Engineer: The target is a plasmid stabilization system protein from Cyanobacteriota: MILQAGLIVKIRISRSANKFLEKLDANSRKSVLTKIGILKTCLETQNVYPPEELDIKKLKGELKGFSRIRVGKMRVIFEIGKETDQIFIYEINFRGNIYD

The starting design is an 87-residue minibinder: QKVYKSADDFLEDAKRRISEALESGASDEELISLLSNYGFIVFYPDPEGASESSLPSRVENPYDGDSVDFSGKSISEIKELLREALQ

Predicted starting complex, target first:
């Protein structure tokens, strides 16, 4: 793992997303965490475009400005701060939502 | 770059390094950096006007090992676990 000095990306999490993670089985939680970790590393290495393996899409409508990562049956809804030094995890839920 | 035989082997190395840092007087920020370097995911709460320097609410382990598990714990809880293990 290679990190540039001086660029640290903090991950903030909403209360609801945090509770969702607490209730997941261990394997599902680790799958979600792995994808979040890849996103963090991507930002810290100043990669403008996230890896295709994250399957990121920008959301529309009332969640305009947010993006989602798909993780099996789940998705992680997040946004990146203005200065790309923060990730805000807004919600984590099972897919089948109209925002998929 | 280190090569580990298992996730548990990796977690034991992480525990050792963080314990050494704690014994050497590392700040919370330094401990958080070490956790992040080992691949732990550190979550900060969504502060309602709170300072960016707020301590993280929990640390998560994305690895499959379970011999040492910091998952779901605050930085204060991790420090307590490490201090007890050093007894």
């Amino acid at each position: 793992m290679i990190l540039q000095a001086g660029l640290i990306v903090k991950i903030r999490i909403s209360r609801s997303a945090n509770k969702f993670l607490e209730k997941l089985d261990a394997n599902s939680r680790k799958s979600v965490l792995t994808k979040i970790g890849i996103l963090k590393t991507c930002l810290e290495t100043q990669n403008v475009y996230p890896p295709e393996e994250l399957d990121i899409k920008k959301l529309k409508g009332e969640l305009k400005g947010f993006s989602r990562i798909r993780v099996g049956k789940m998705r992680v809804i997040f946004e990146i701060g203005k200065e790309t030094d923060q990730i805000f995890i807004y919600e984590i839920n099972f897919r089948g939502n109209i925002y998929d | 770059q280190k090569v580990y035989k298992s996730a548990d082997d990796f977690l034991e190395d992480a525990k050792r390094r963080i314990s050494e840092a704690l014994e050497s007087g590392a700040s919370d920020e330094e401990l958080i950096s070490l956790l992040s370097n080992y691949g732990f995911i550190v979550f900060y709460p969504d502060p309602e006007g709170a300072s960016e320097s707020s301590l993280p609410s929990r640390v998560e382990n994305p690895y499959d090992g379970d011999s040492v598990d910091f998952s779901g714990k605050s930085i204060s809880e991790i420090k307590e676990l490490l201090r007890e293990a050093l007894q």

How does it sit?

Analyst: The structures and outcomes here are all model predictions, so experiments might disagree. Binder Y44 and D46 make backbone hydrogen bonds along the target strand carrying I11 and I13. Binder F43 nestles among target I11, I13, L21, L33 and I36, while binder I41, E60 and P62 also meet L33, on a helix. Salt bridges join binder R58 to target E22 and binder E60 to target R29.

Engineer: With that as the baseline, what do binder mutations P45W, E52Y and P62E do?

Analyst: The variant ranks far lower. P45 grazes target R12 and I13, E52 has no steady partner, and P62 rests on target L33. The variant cannot be placed reliably, leaving the cause open.

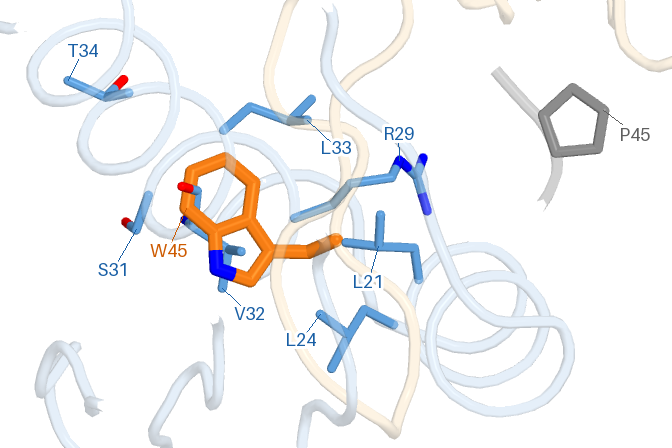
P45W overlaid on the baseline pose with target R29, V32 and L33; the old side chain is gray, the new orange and the target blue. The close-ups each come from a single predicted structure, whose polar contacts are dashed; the description keeps to bonds found in a majority of the models.

Engineer: What about I41V with F43Y?

Analyst: The modelled interaction gets much weaker. Both original residues touch target L33. No dependable pose emerges, but shortening one and adding a hydroxyl to the other may suit this hydrophobic patch poorly.

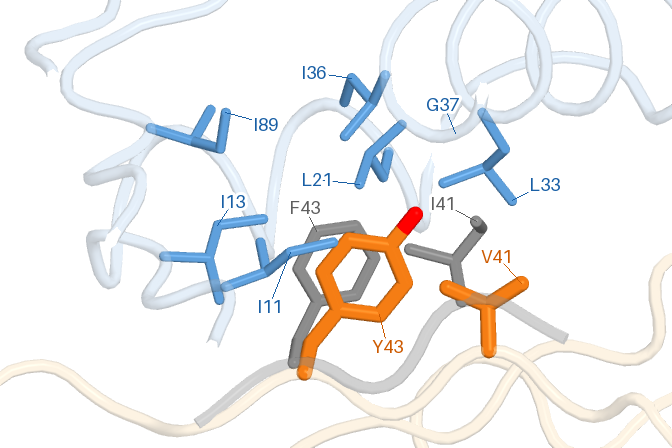
F43Y and I41V with target I11, I13, L21, L33 and I36.

Engineer: And V42W with S53Y?

Analyst: The predicted effect is strongly negative. V42 only brushes target I11, and S53 makes no lasting contact. Two bulky rings might disturb the binder's own structure, though their placement is uncertain.

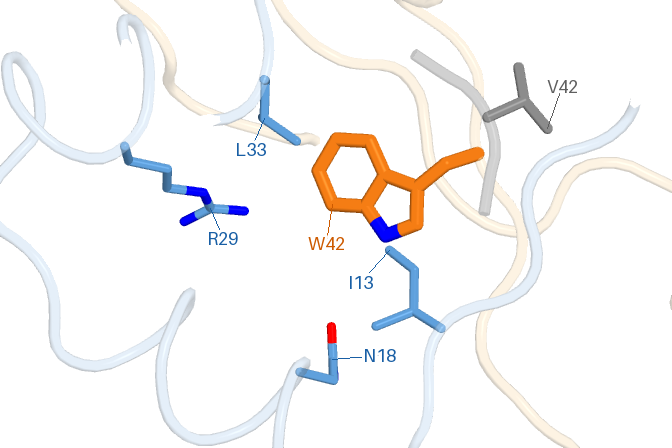
V42W with target I13, N18, R29 and L33.

Engineer: How do N61Q and Y63S fare?

Analyst: They rank lower. N61 skims target K30 and L33, and Y63 has a backbone hydrogen bond to that lysine. With the new arrangement unresolved, contacts don't explain the drop.

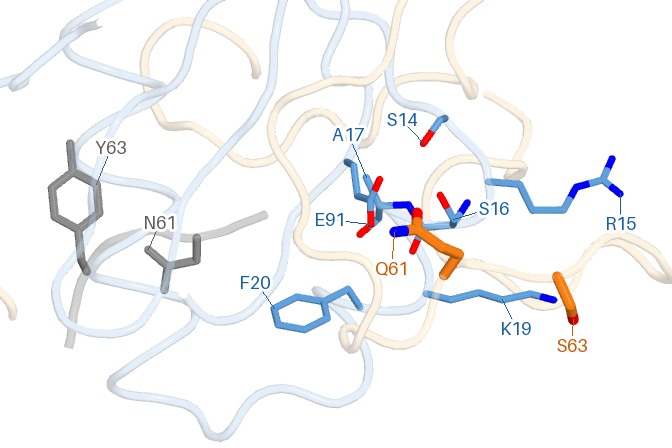
Y63S and N61Q on the baseline pose, with target R15, S16, K19 and F20.

Engineer: What happens with N37Y and P62F?

Analyst: They are predicted to destabilize the complex. N37 has no steady contact, while P62 lies against target L33. Phenylalanine may be an awkward fit there, but there is no trustworthy pose to check.

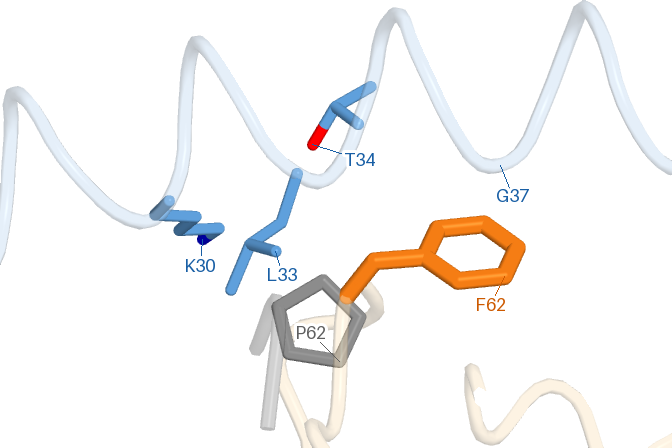
P62F with target K30, L33, T34 and G37.

Engineer: And I41Y with D64W?

Analyst: That pair ranks far lower. In the baseline, I41 meets target L33 and D64 makes a backbone hydrogen bond to target K30. The aromatics might crowd that helix, although their positions are unclear.

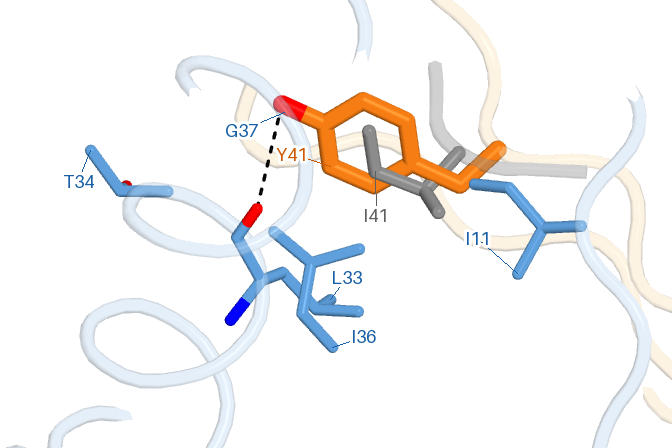
I41Y with target I11, L33 and I36.

Engineer: What about F43E and R58F?

Analyst: They are predicted to destabilize the complex greatly. F43 fills the hydrophobic patch, and R58 bonds with target N18 and E22. No reliable pose results, but burying a charge and losing those polar bonds could both be costly.

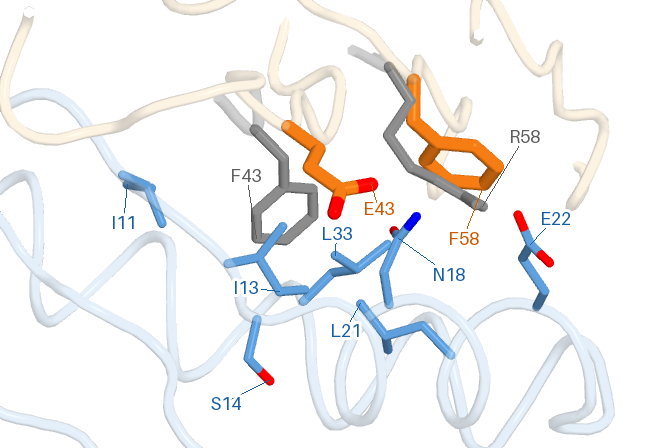
F43E and R58F on the baseline pose, with target I13, N18, L21 and E22.

Engineer: Suppose F43Y comes with Y44F.

Analyst: The modelled interaction gets weaker, with no clear placement. Y44 ordinarily lies against target K10 and R12. Both variants containing F43Y lose ground, suggesting a hydroxyl is unwelcome in the nonpolar patch, though neither isolates it.

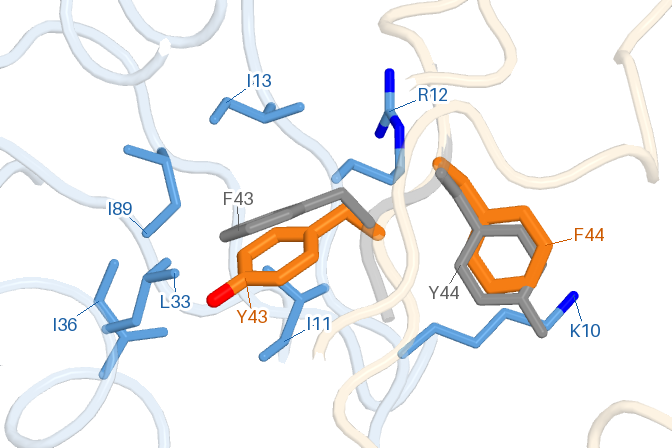
F43Y and Y44F with target K10, I11, R12, I13 and L33.

Engineer: What do N37I, P47D and Y63D do?

Analyst: The ranking is about level, so the baseline stays. Position 37 still lacks a partner, and 47 loses a glancing contact with target R12. Position 63 loses its backbone hydrogen bond to target K30, which therefore seems dispensable.

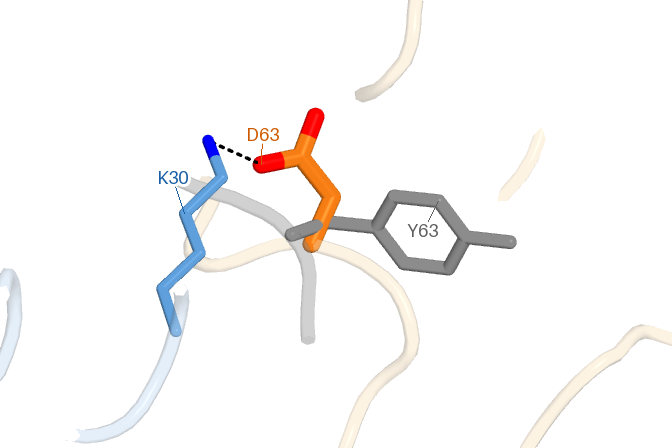
Y63D with target K30.

Engineer: And I41T with R58N?

Analyst: The predicted effect is large and negative. Threonine offers target L33 less nonpolar surface, and asparagine cannot keep the salt bridge to target E22. Either could matter, but the new geometry is uncertain.

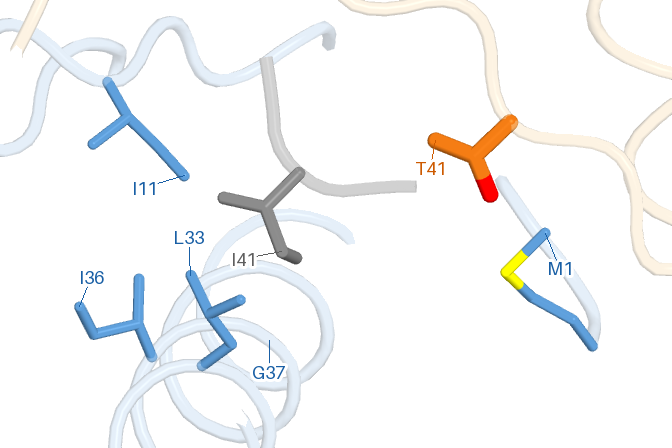
I41T on the baseline pose, with target I11, L33 and I36.

Engineer: How about V42S and E60Q?

Analyst: This variant ranks much lower and has no settled pose. Glutamine removes the charge that pairs with target R29. V42 hardly touches the target, but serine favors strands less than valine, so the charge need not be responsible.

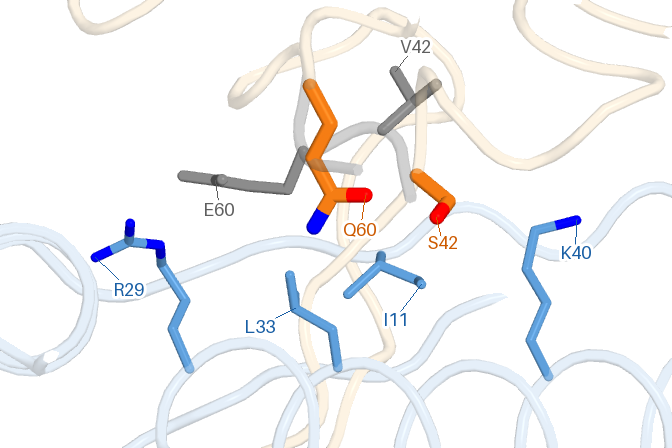
E60Q and V42S on the baseline pose, with target I11, R29 and L33.

Engineer: What about E60D with V68I?

Analyst: It ranks far higher and becomes the baseline. The shorter D60 stays against target L33 but loses the salt bridge to target R29, and position 68 still has no steady contact. Binder G65 gains a backbone hydrogen bond to R29, while binder Y63 loses its bond to target K30. Like charges also approach: binder R58 near target R29, and binder D69 near target E22. The binder may settle differently, but these mixed changes don't fully explain the gain.

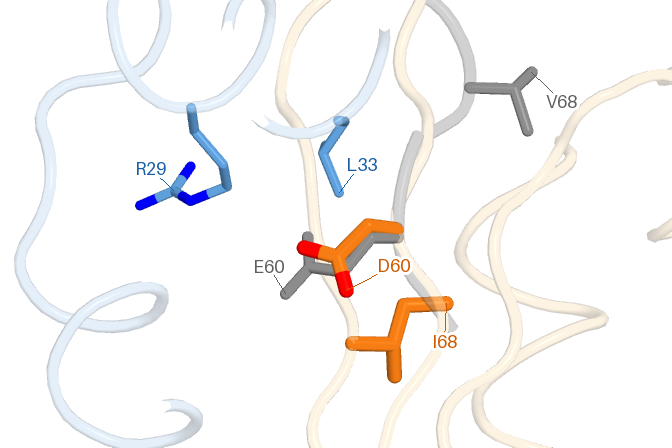
E60D and V68I with target R29 and L33.

Engineer: And S57H with D60A?

Analyst: The predicted effect is neutral, and neither is kept. H57 turns a faint contact with target N18 into packing and a hydrogen bond. A60 still meets target L33, so an acid may be optional there, unless the two effects cancel.

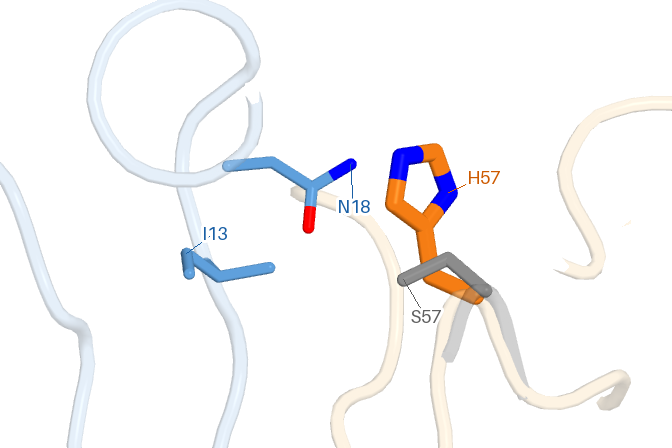
S57H with target I13 and N18.

Engineer: How do I41E and Y44V fare?

Analyst: The modelled interaction gets far weaker. The pose is doubtful, but a charge may sit badly beside target L33, and valine probably cannot cover target K10 and R12 as tyrosine does.

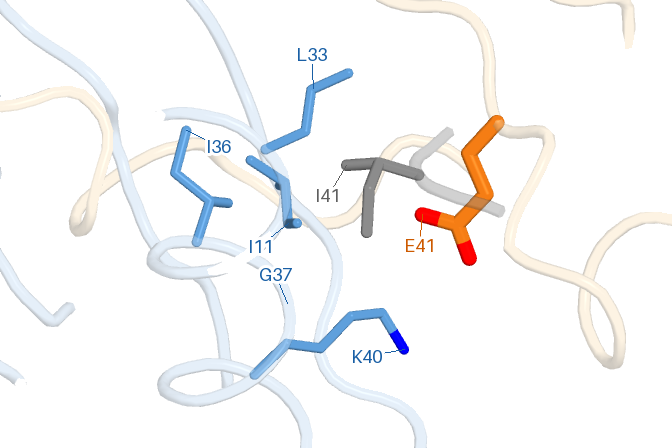
I41E on the baseline pose, with target I11, L33 and I36.

Engineer: What about F43I, Y44L and P62E?

Analyst: Together they rank far lower, without a credible pose. The rings lying on the target's hydrophobic patch and strand are both gone, as is the proline on target L33. Hydrophobicity alone may not replace aromatic shape, though P62E confounds that reading.

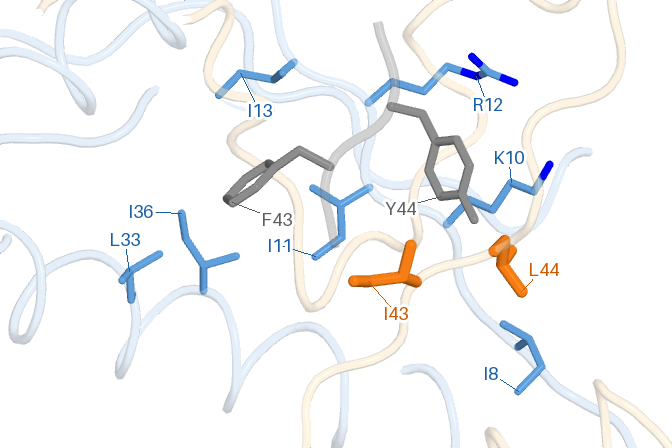
F43I and Y44L on the baseline pose, with target K10, I11, R12 and I13.

Engineer: And Y44M, R58M and Y63L?

Analyst: A large destabilization is predicted. The methionines remove the ring against target K10 and R12 and the group that hydrogen-bonds to target N18. Y63 only grazes target K30 by now, so it may matter less, but the new contacts are unknown.

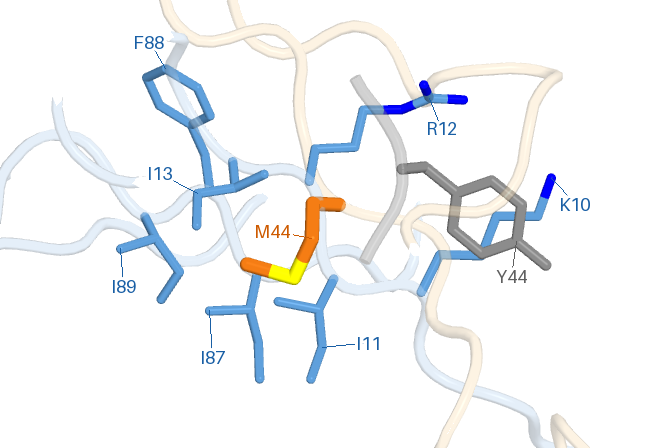
Y44M on the baseline pose, with target K10, R12 and F88.

Engineer: What do D46W and G65E do?

Analyst: They rank much lower. W46 keeps the contact with target F88 and the backbone bond to target I13, and spreads over target R12, S14, I89 and Y90. However, E65 loses the backbone hydrogen bond to target R29. Glycine may allow a conformation that glutamate resists, or tryptophan may fit poorly despite its wider reach.

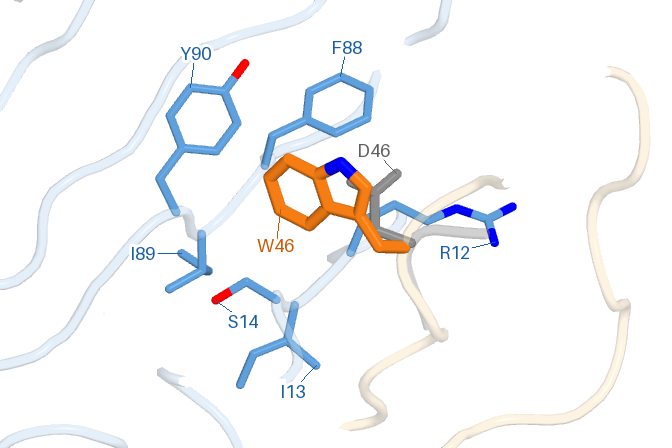
D46W with target R12, I13, S14, F88, I89 and Y90.

Engineer: How about D9E, P62K and D64N?

Analyst: They are predicted to stabilize the complex, and all three join the baseline. E9 makes no steady contact, K62 rests on target L33 as proline did, and N64 still skims target A26 and K30. Elsewhere, target R29 gains a salt bridge with binder D60 and packing from binder S67. The altered loop may help seat those neighbors, though no mutation is isolated.

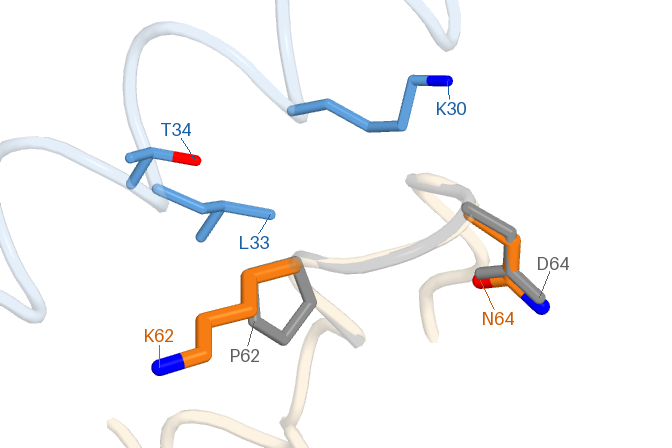
P62K and D64N with target K30, L33 and T34.

Engineer: And P47A with S67N?

Analyst: The modelled interaction weakens sharply. In the baseline, P47 lies against target R12 and S67 against target R29. Alanine might loosen the loop and asparagine might crowd R29, but the variant's placement is too uncertain to tell.

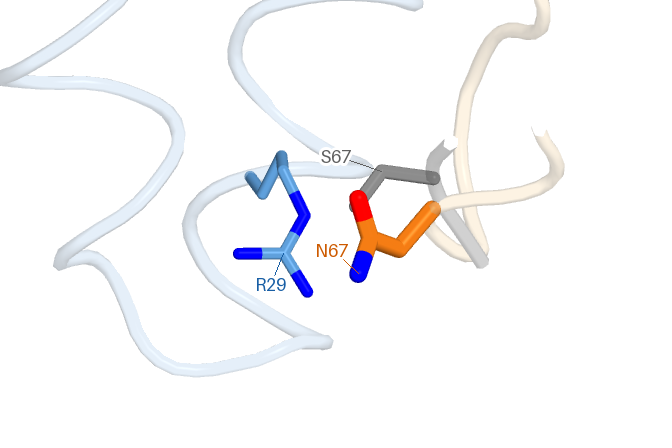
S67N with target R29.

Engineer: Which design ranks highest overall?

Analyst: The one carrying D9E, E60D, P62K, D64N and V68I, which ranks far above the start and has a confidently predicted interface: QKVYKSADEFLEDAKRRISEALESGASDEELISLLSNYGFIVFYPDPEGASESSLPSRVDNKYNGDSIDFSGKSISEIKELLREALQ

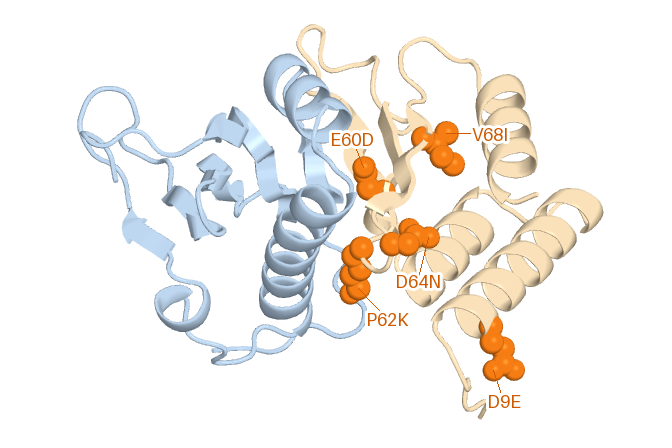
The final complex, with the target pale blue, the binder pale orange and side chains that differ from the start as orange spheres.

Engineer: So what does this target want from a binder?

Analyst: The predictions favor backbone pairing from binder Y44 and D46 to the target strand at I11 and I13, with binder F43 and I41 covering the hydrophobic patch around target L33. That suggests a nonpolar ring at 43, an aliphatic side chain at 41 and tyrosine at 44. They also favor binder R58 hydrogen-bonding to target N18, and small binder residues around target R29: aspartate at 60, glycine at 65 and serine at 67. Binder position 62 accommodates proline or lysine.

Because the mutations come in groups, the warnings are tentative. The predictions argue against polar or charged side chains at binder 41 and 43, losing the ring at 44 or the arginine at 58, and adding bulk simply to touch more of the target.